The target is a Knr4/Smi1-like domain-containing protein from Gemmataceae, and the sequence shown may be one domain of it.

Target: MELREVLRGDKHQWDGNTPISPVDLADLVVWSPALLPTEYLDLLRLSNGGHASLAGYPSYARIWPARAVIEYNRVYEIQQCVPGFVGFGDDGGEVLIGFDTRHDSPYPIRAVPFTPMEWSSAIDVADDFHEFIGRMLQRG

Starting binder: SREALREALRALEERIERLEVQGTGTKEEVKAAIRAAFEALGDERPEEREASFDRAYAFPGDDPEDQRDFLIRALEAAQRRVERALRQ

This is the structural model for those sequences.
């Protein structure tokens, strides 16, 4: 399924934003401690984050705008608490969603609760970003 | 060091000026300036950042104006990081 069709159509439960600005894209790629997946960057170029209902766990995801990715990883000290975890979203509650960069690309997607924020609390979500975003529910 | 940071800042500023005023500069020259800046900041893993840069750069398409604008924005992002470090 084409990402463009999924994010811009009314067939899926996606609540998006305007495309990422060149400034925010440059800031994100200069900031990132890990290789950012191509499909994740494609999503941001179509919609700078957004919200989606998903099949499986988690059943809901917020994908953060690039500015928030930079800010939240810094403010929550995510790399200090969970080395190699690069947060890009949450479940609408108290669980972070991110890339497990302890592996080579493509990175598995993991969920890590805020409390306790550590690898031993991590939950498997998806084998990669493609699988993760492919769980987006269609509209009835 | 502060001396390395000042040197990196001058290099970043030079690349911005060349792109803005002369319209000259390559992706590789920009990446090299950004790499030098992050080395001065203490970064030991430039390959991942540069790979993400390459992926993002591939998506502006073939328009030279969009490509040049992306390069300038990336240099400015690195510049802000170096300037922040110099103020501490």
């Amino acid at each position: 399924m084409e990402l463009r069709e999924v994010l811009r159509g009314d067939k899926h439960q996606w609540d998006g934003n305007t495309p990422i600005s060149p400034v925010d894209l440059a800031d994100l790629v200069v900031w990132s401690p890990a290789l950012l997946p191509t499909e994740y960057l494609d999503l941001l170029r179509l919609s700078n984050g957004g919200h989606a209902s998903l099949a499986g766990y988690p059943s809901y995801a917020r994908i953060w705008p690039a500015r928030a990715v930079i800010e939240y990883n810094r403010v929550y000290e995510i790399q200090q608490c969970v080395p190699g975890f690069v947060g890009f979203g949450d479940d609408g509650g108290e669980v972070l969603i991110g890339f497990d960069t302890r592996h080579d690309s493509p990175y598995p997607i993991r969920a890590v609760p805020f409390t306790p924020m550590e690898w031993s609390s991590a939950i498997d979500v998806a084998d990669d970003f493609h699988e993760f975003i492919g769980r987006m529910l269609q509209r009835g | 060091s502060r001396e390395a940071l000042r040197e990196a800042l001058r290099a970043l500023e030079e690349r911005i000026e060349r792109l803005e005023v002369q319209g000259t500069g390559t992706k590789e020259e920009v990446k090299a300036a950004i790499r030098a800046a992050f080395e001065a900041l203490g970064d030991e893993r430039p390959e991942e950042r540069e790979a993400s840069f390459d992926r993002a750069y591939a998506f502006p398409g073939d328009d030279p104006e969009d490509q040049r604008d992306f390069l300038i924005r990336a240099l400015e992002a690195a510049q802000r990081r170096v300037e922040r470090a110099l103020r501490q």

Every structure here is a model, and every effect on binding was judged in silico from how a model scored the interface; nothing was measured.

## Step 1: position 38, F to Y

The first swap was F to Y at position 38, in the binder's second helix. In the starting design, F38 lay against V30 of the target, a greasy side chain on a greasy side chain.

The predicted verdict was a badly impaired binder, so the swap was dropped and the start remained the best design so far. Y38 could not be placed with any confidence, so there are no new contacts to read. Tyrosine is phenylalanine plus a hydroxyl, and that polar group probably sits poorly where the partner is a valine.

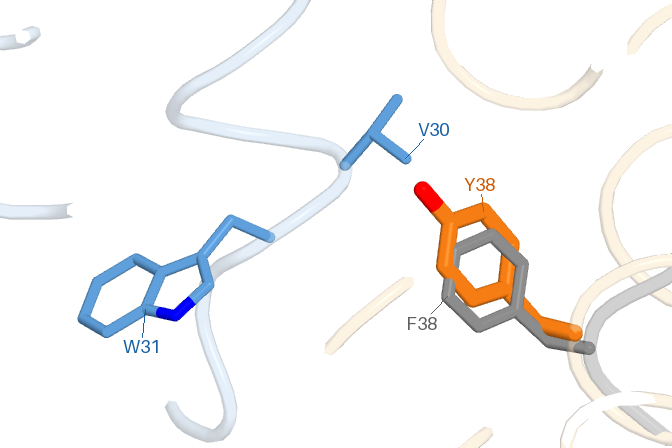
F to Y at position 38, laid onto the earlier design's pose, with the old side chain in gray, the new one in orange and target residues V30 and W31 in blue. These views use one predicted model apiece and draw its polar contacts as dashes; a bond that most other predictions lack is treated as absent in the text.

## Step 2: position 70, F to Y

Next came F to Y at position 70, in the fourth helix. F70 rested on L25 and A26, two apolar residues in a target helix.

Introducing Y70 was predicted to lower the binder's affinity for the target by a wide margin, and F70 was kept. Again the model gave no trustworthy placement for the tyrosine. The likely reason is the same as before: a hydroxyl was added to a ring whose surroundings are apolar.

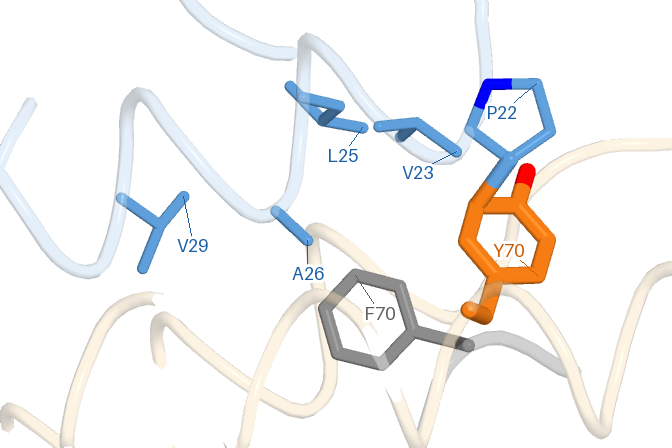
F to Y at position 70, with target residues P22, V23, L25, A26 and V29.

## Step 3: position 69, D to S

The swap was D to S at position 69, next door on the fourth helix. D69 made only a glancing contact with the target's P22.

With S69 in place, the modelled affinity held steady, about level with the best design so far, which stayed as it was. S69 had no lasting contact with the target. The old contact was so slight that there was probably little to lose.

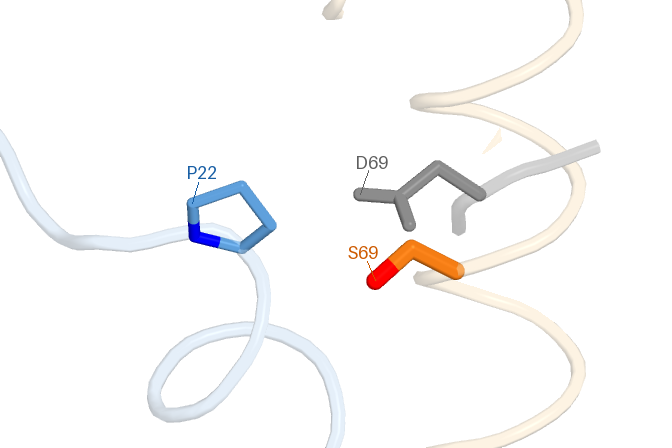
D to S at position 69, with target residue P22.

## Step 4: position 66, D to A

This swap was D to A at position 66, near the start of the fourth helix. D66 had no lasting contact with the target.

For binding to the target, the swap was predicted to be highly beneficial, and A66 was carried forward in a new best design. The contacts do not explain the gain: A66 touched nothing steadily either, and F70 even lost its hold on L25. One tentative reading is that removing a negative charge close to an apolar patch helped.

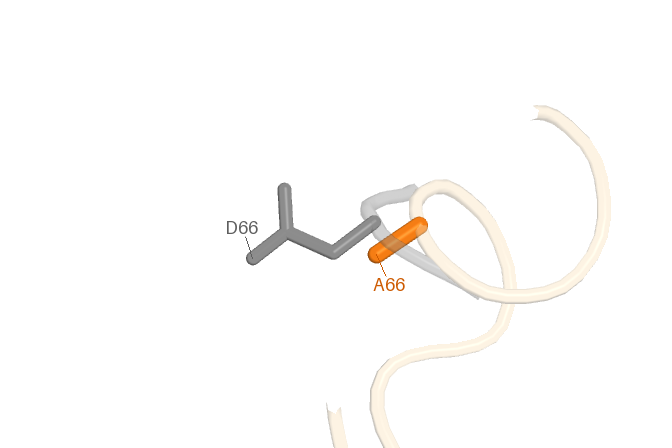
D to A at position 66, where no target residue is close enough to be drawn.

## Step 5: positions 38 and 48, F to Y and E to F

Two swaps were made together: F to Y at position 38, and E to F at position 48 in the third helix. F38 still lay against V30, while E48 sat along A34 and L35 in a target loop.

For the double variant, the interface was predicted to bind worse, and neither swap was kept. Y38 stayed on V30 and its side chain gained a hydrogen bond to that residue's backbone; F48 covered P33 as well as A34 and L35. On paper these contacts look no poorer, so they do not explain the loss. Y38 had failed alone in the starting design, but F48 was not tried alone, so the blame cannot be divided.

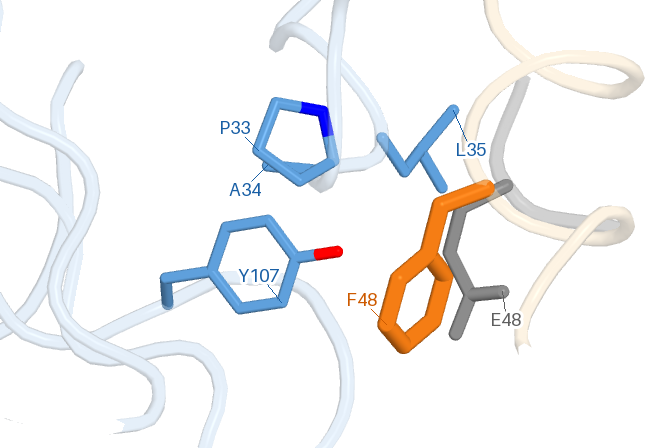
E to F at position 48, with target residues P33, A34, L35 and Y107.

## Step 6: position 52, S to L

The swap was S to L at position 52, in the middle of the third helix. S52 rested on V29 and L36, and its side chain hydrogen-bonded to the backbone of A34 and L36.

The predicted verdict was a much improved binder, and L52 was carried forward in a new best design. The serine's hydrogen bonds were gone, but L52 now covered L35 as well as V29 and L36. Nearby, the backbones of R55 and A56 bonded to the target's R45, and F59 reached P22, while E48, R49 and A51 each gave up a contact. A larger, greasy side chain probably suits this leucine-rich spot better than a small polar one.

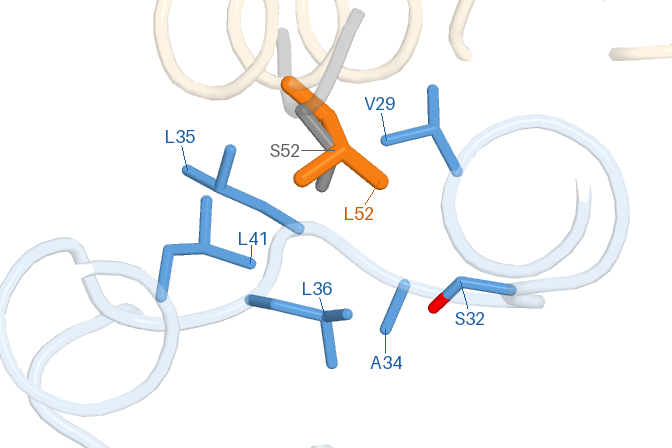
S to L at position 52, with target residues V29, S32, A34, L35, L36 and L41.

## Step 7: position 49, R to F

The swap was R to F at position 49, in the third helix. In the best design so far, R49 only brushed V29, V30 and S32 of the target.

Introducing F49 was predicted to lower the binder's affinity for the target, and R49 stayed. F49 settled on V29, and the binder's own R45 reached over to hydrogen-bond with the backbone of V30, W31 and S32. Against that, R55 and A56 lost their backbone bonds to the target's R45, and A56 came off V29. With gains and losses mixed, the contacts do not settle the cause.

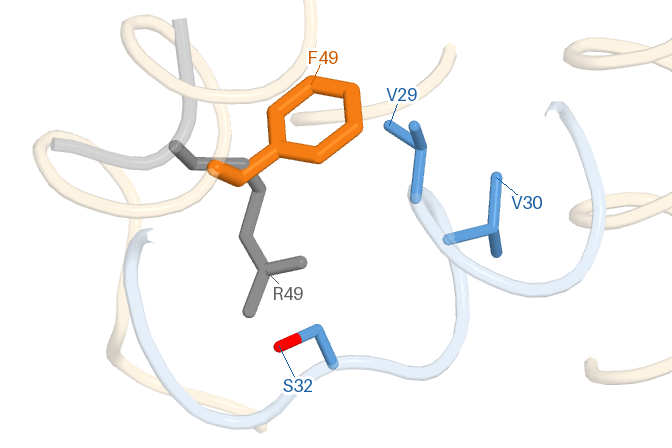
R to F at position 49, with target residues V29, V30 and S32.

## Step 8: position 49, R to K

The same position was tried again, now R to K, starting from the same light contacts with V29, V30 and S32.

With K49 in place, the predicted affinity fell sharply, and the arginine was kept. Yet the lysine side chain was modelled hydrogen-bonding to the backbone of V30, W31 and S32, which looks like an improvement. Lysine also keeps the positive charge, so loss of charge cannot be the reason. The contacts leave this result unexplained.

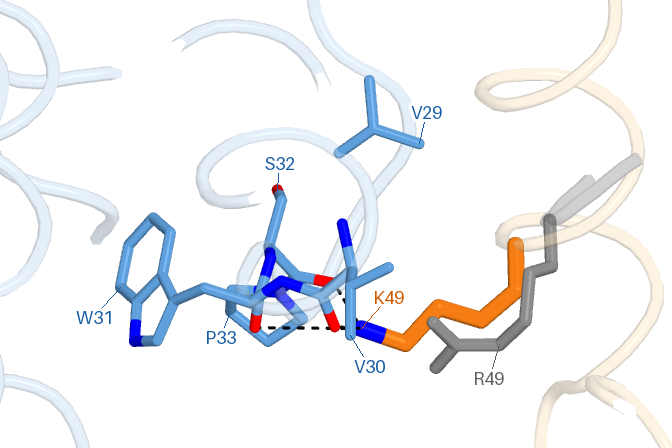
R to K at position 49, with target residues V29, V30, W31, S32 and P33.

## Step 9: position 38, F to Y

F to Y at position 38 returned, now in a binder carrying L52 and A66. F38 was still resting on V30.

For binding to the target, the swap was predicted to be strongly harmful, and F38 was retained. This time the binder was modelled in a different pose, with Y38 against the target's E77 and hydrogen-bonded to it. The hydroxyl had found a polar partner, but the greasy contact with V30 was gone, which probably cost more than it gained.

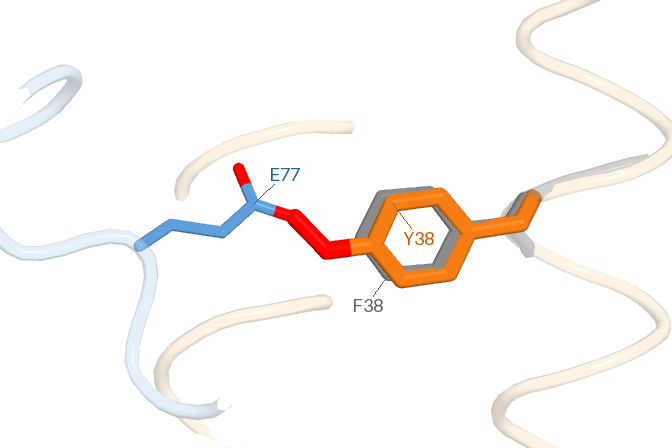
F to Y at position 38, with the old binder laid onto the new pose and target residue E77.

## Step 10: positions 38 and 59, F to Y and F to L

F to Y at position 38 was now paired with F to L at position 59, near the end of the third helix. F38 lay on V30, and F59 covered P22 and L25.

For this double variant, the interface was predicted to bind much worse, and both phenylalanines stayed. Neither new side chain could be placed reliably. Y38 alone had already done as badly in this same design, so the step says little about L59.

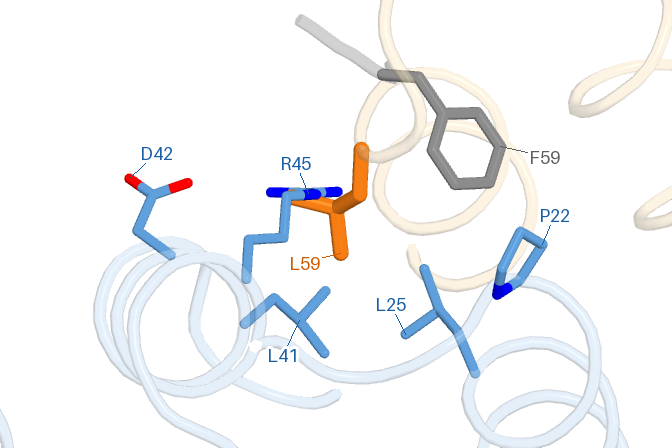
F to L at position 59, laid onto the earlier design's pose, with target residues P22, L25, L41, D42 and R45.

## Step 11: positions 38 and 60, F to Y and P to L

Here F to Y at position 38 was joined by P to L at position 60, beside F59. F38 rested on V30; P60 just grazed the target's R45.

The predicted verdict was a severely impaired binder, and neither swap was carried forward. Y38 held no lasting contact, whereas L60 lay on P22 and V23. F59 moved onto the target's R45, which lost its bonds to the backbones of R55 and A56. Since Y38 alone was enough to spoil this design, the result is no evidence against L60.

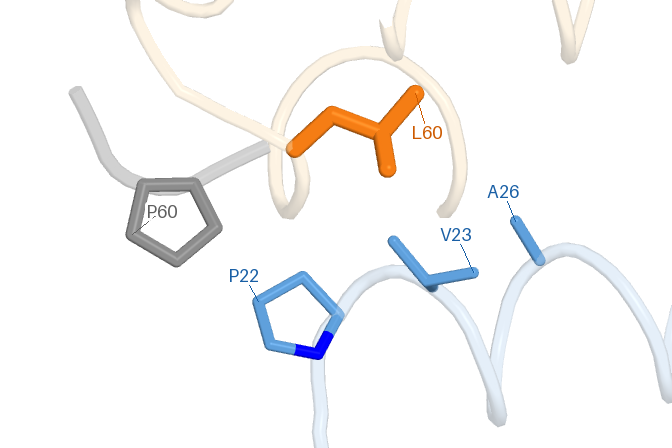
P to L at position 60, with the old binder laid onto the new pose and target residues P22, V23 and A26.

## Step 12: positions 51 and 60, A to E and P to L

Two swaps came together: A to E at position 51, in the third helix, and P to L at position 60. A51 lightly touched L35, and P60 grazed the target's R45.

Introducing the pair was predicted to raise the binder's affinity for the target, and both were carried forward in a new best design. E51 now lay along L35 and L60 on P22, while F53 reached V29 and F59 reached T38 and L41. The backbone bonds to the target's R45 were lost, as was A56's contact with V29. The added apolar contact probably helped, but the two swaps cannot be credited separately.

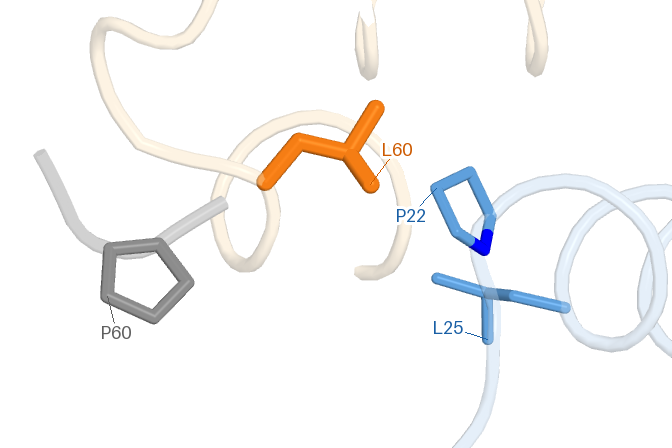
P to L at position 60, with the old binder laid onto the new pose and target residues P22 and L25.

## Step 13: position 49, R to F

R to F at position 49 was tried again in the new background. Here the side chain of R49 hydrogen-bonded to the backbone of V30.

With F49 in place, the modelled affinity held steady, and the best design so far kept its arginine. F49 lay on V29, and F70 now touched V29 too. Greasy contact may have made up for the lost hydrogen bond. The same swap did worse in step 7, so its effect seems to depend on its surroundings.

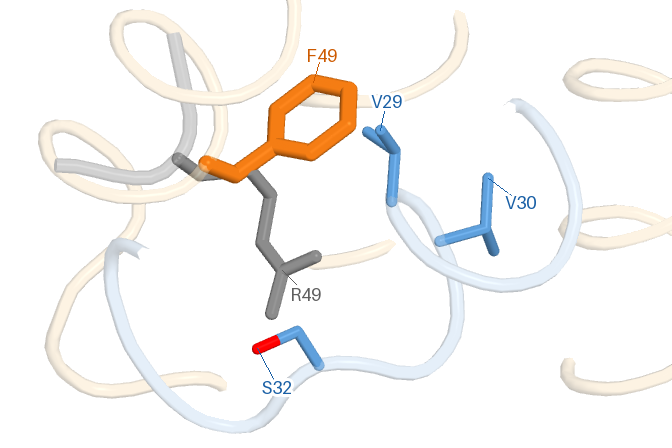
R to F at position 49, with target residues V29, V30 and S32.

## Step 14: position 55, R to K

The swap was R to K at position 55, in the third helix. R55 lay on L35, and its side chain hydrogen-bonded to the backbone of L36 and to T38.

For binding to the target, the swap was predicted to be inconsequential, and R55 stayed. K55 kept both hydrogen bonds and lay against T38 and L41 instead of L35. Lysine is also long and positively charged, so it can probably do much the same job here.

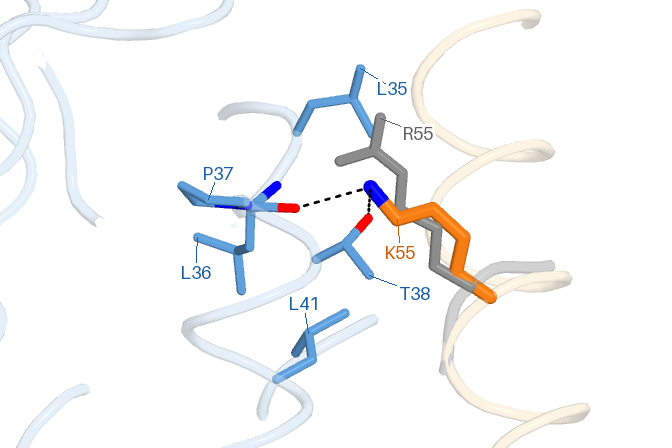
R to K at position 55, with target residues L35, L36, P37, T38 and L41.

## Step 15: position 70, F to L

Position 70 came up again, this time F to L. F70 covered L25 and A26.

For the L70 variant, the interface was predicted to bind far worse, and F70 was kept. L70 still touched A26 but no longer L25, and F59 lost T38. Leucine is greasy but smaller than phenylalanine and has no ring, so it probably covers too little of this patch.

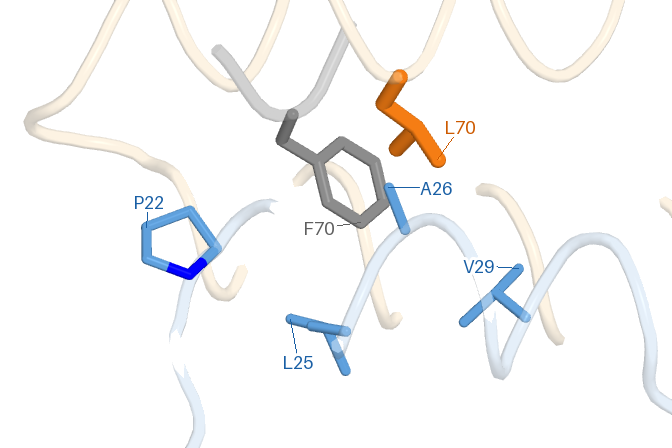
F to L at position 70, with target residues P22, L25, A26 and V29.

## Step 16: positions 66 and 74, A to M and A to L

Two alanines in the fourth helix were enlarged together: A to M at position 66 and A to L at position 74. A66 now rested on P22, and A74 lightly touched A26 and V30.

The predicted verdict was a badly impaired binder, and both alanines stayed. L74 lay on A26, and R49 gained hydrogen bonds to the backbone of V29 and S32. But M66 made only a weak contact with P22, L60 lost P22, F59 lost T38 and R73 lost A26. The extra bulk may have disturbed a close fit, though which swap did so is unknown.

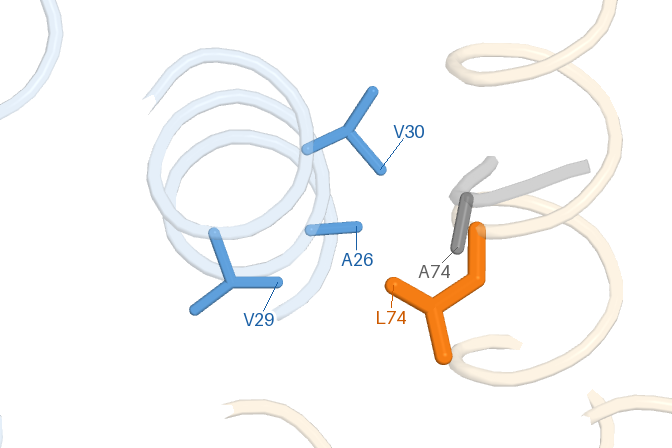
A to L at position 74, with target residues A26, V29 and V30.

## The best design

The best design overall was the one from step 12, carrying E51, L52, L60 and A66. It was predicted to bind far better than the start.

Final binder: SREALREALRALEERIERLEVQGTGTKEEVKAAIRAAFEALGDERPEEREELFDRAYAFLGDDPEAQRDFLIRALEAAQRRVERALRQ

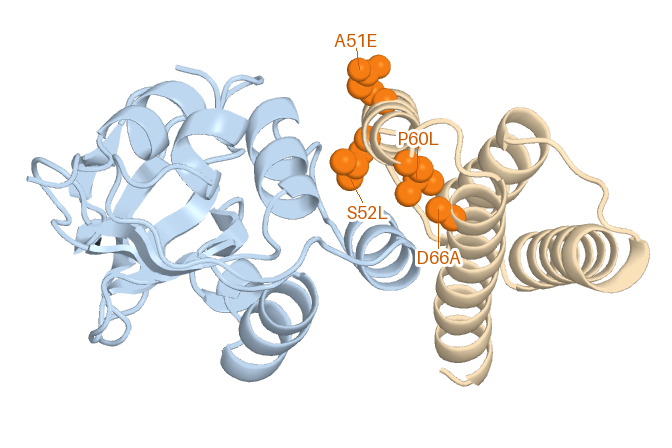
The whole final complex, with the target in pale blue, the binder in pale orange and the side chains that differ from the start as orange spheres.

## What this target wants from a binder

The predictions favor a greasy surface laid over the target's P22, L25, A26, V29 and V30 and its loop residues L35 and L36, with positive charge at the edge.

Positions 38 and 70 look most demanding. Both favor phenylalanine: tyrosine at 38 accompanied a loss every time, alone or in company, and at 70 both tyrosine and the smaller leucine failed. Position 52 favors leucine over serine. Leucine at 60 looks useful on P22, but its gain came together with E51.

Position 55 favors a long, positively charged side chain, arginine or lysine. Position 49 is less predictable: arginine is the safest choice, lysine did badly, and phenylalanine ranged from worse to neutral. R73 and R80 form modelled salt bridges with the target's D27, and are worth keeping though neither was tested.

Position 66 favors alanine over aspartate, for reasons the contacts leave open. Enlarging it along with position 74 is best avoided, while position 69 seems to tolerate change. Above all, the predictions advise against putting a hydroxyl on the key aromatic rings, and against assuming that more hydrogen bonds mean a better binder.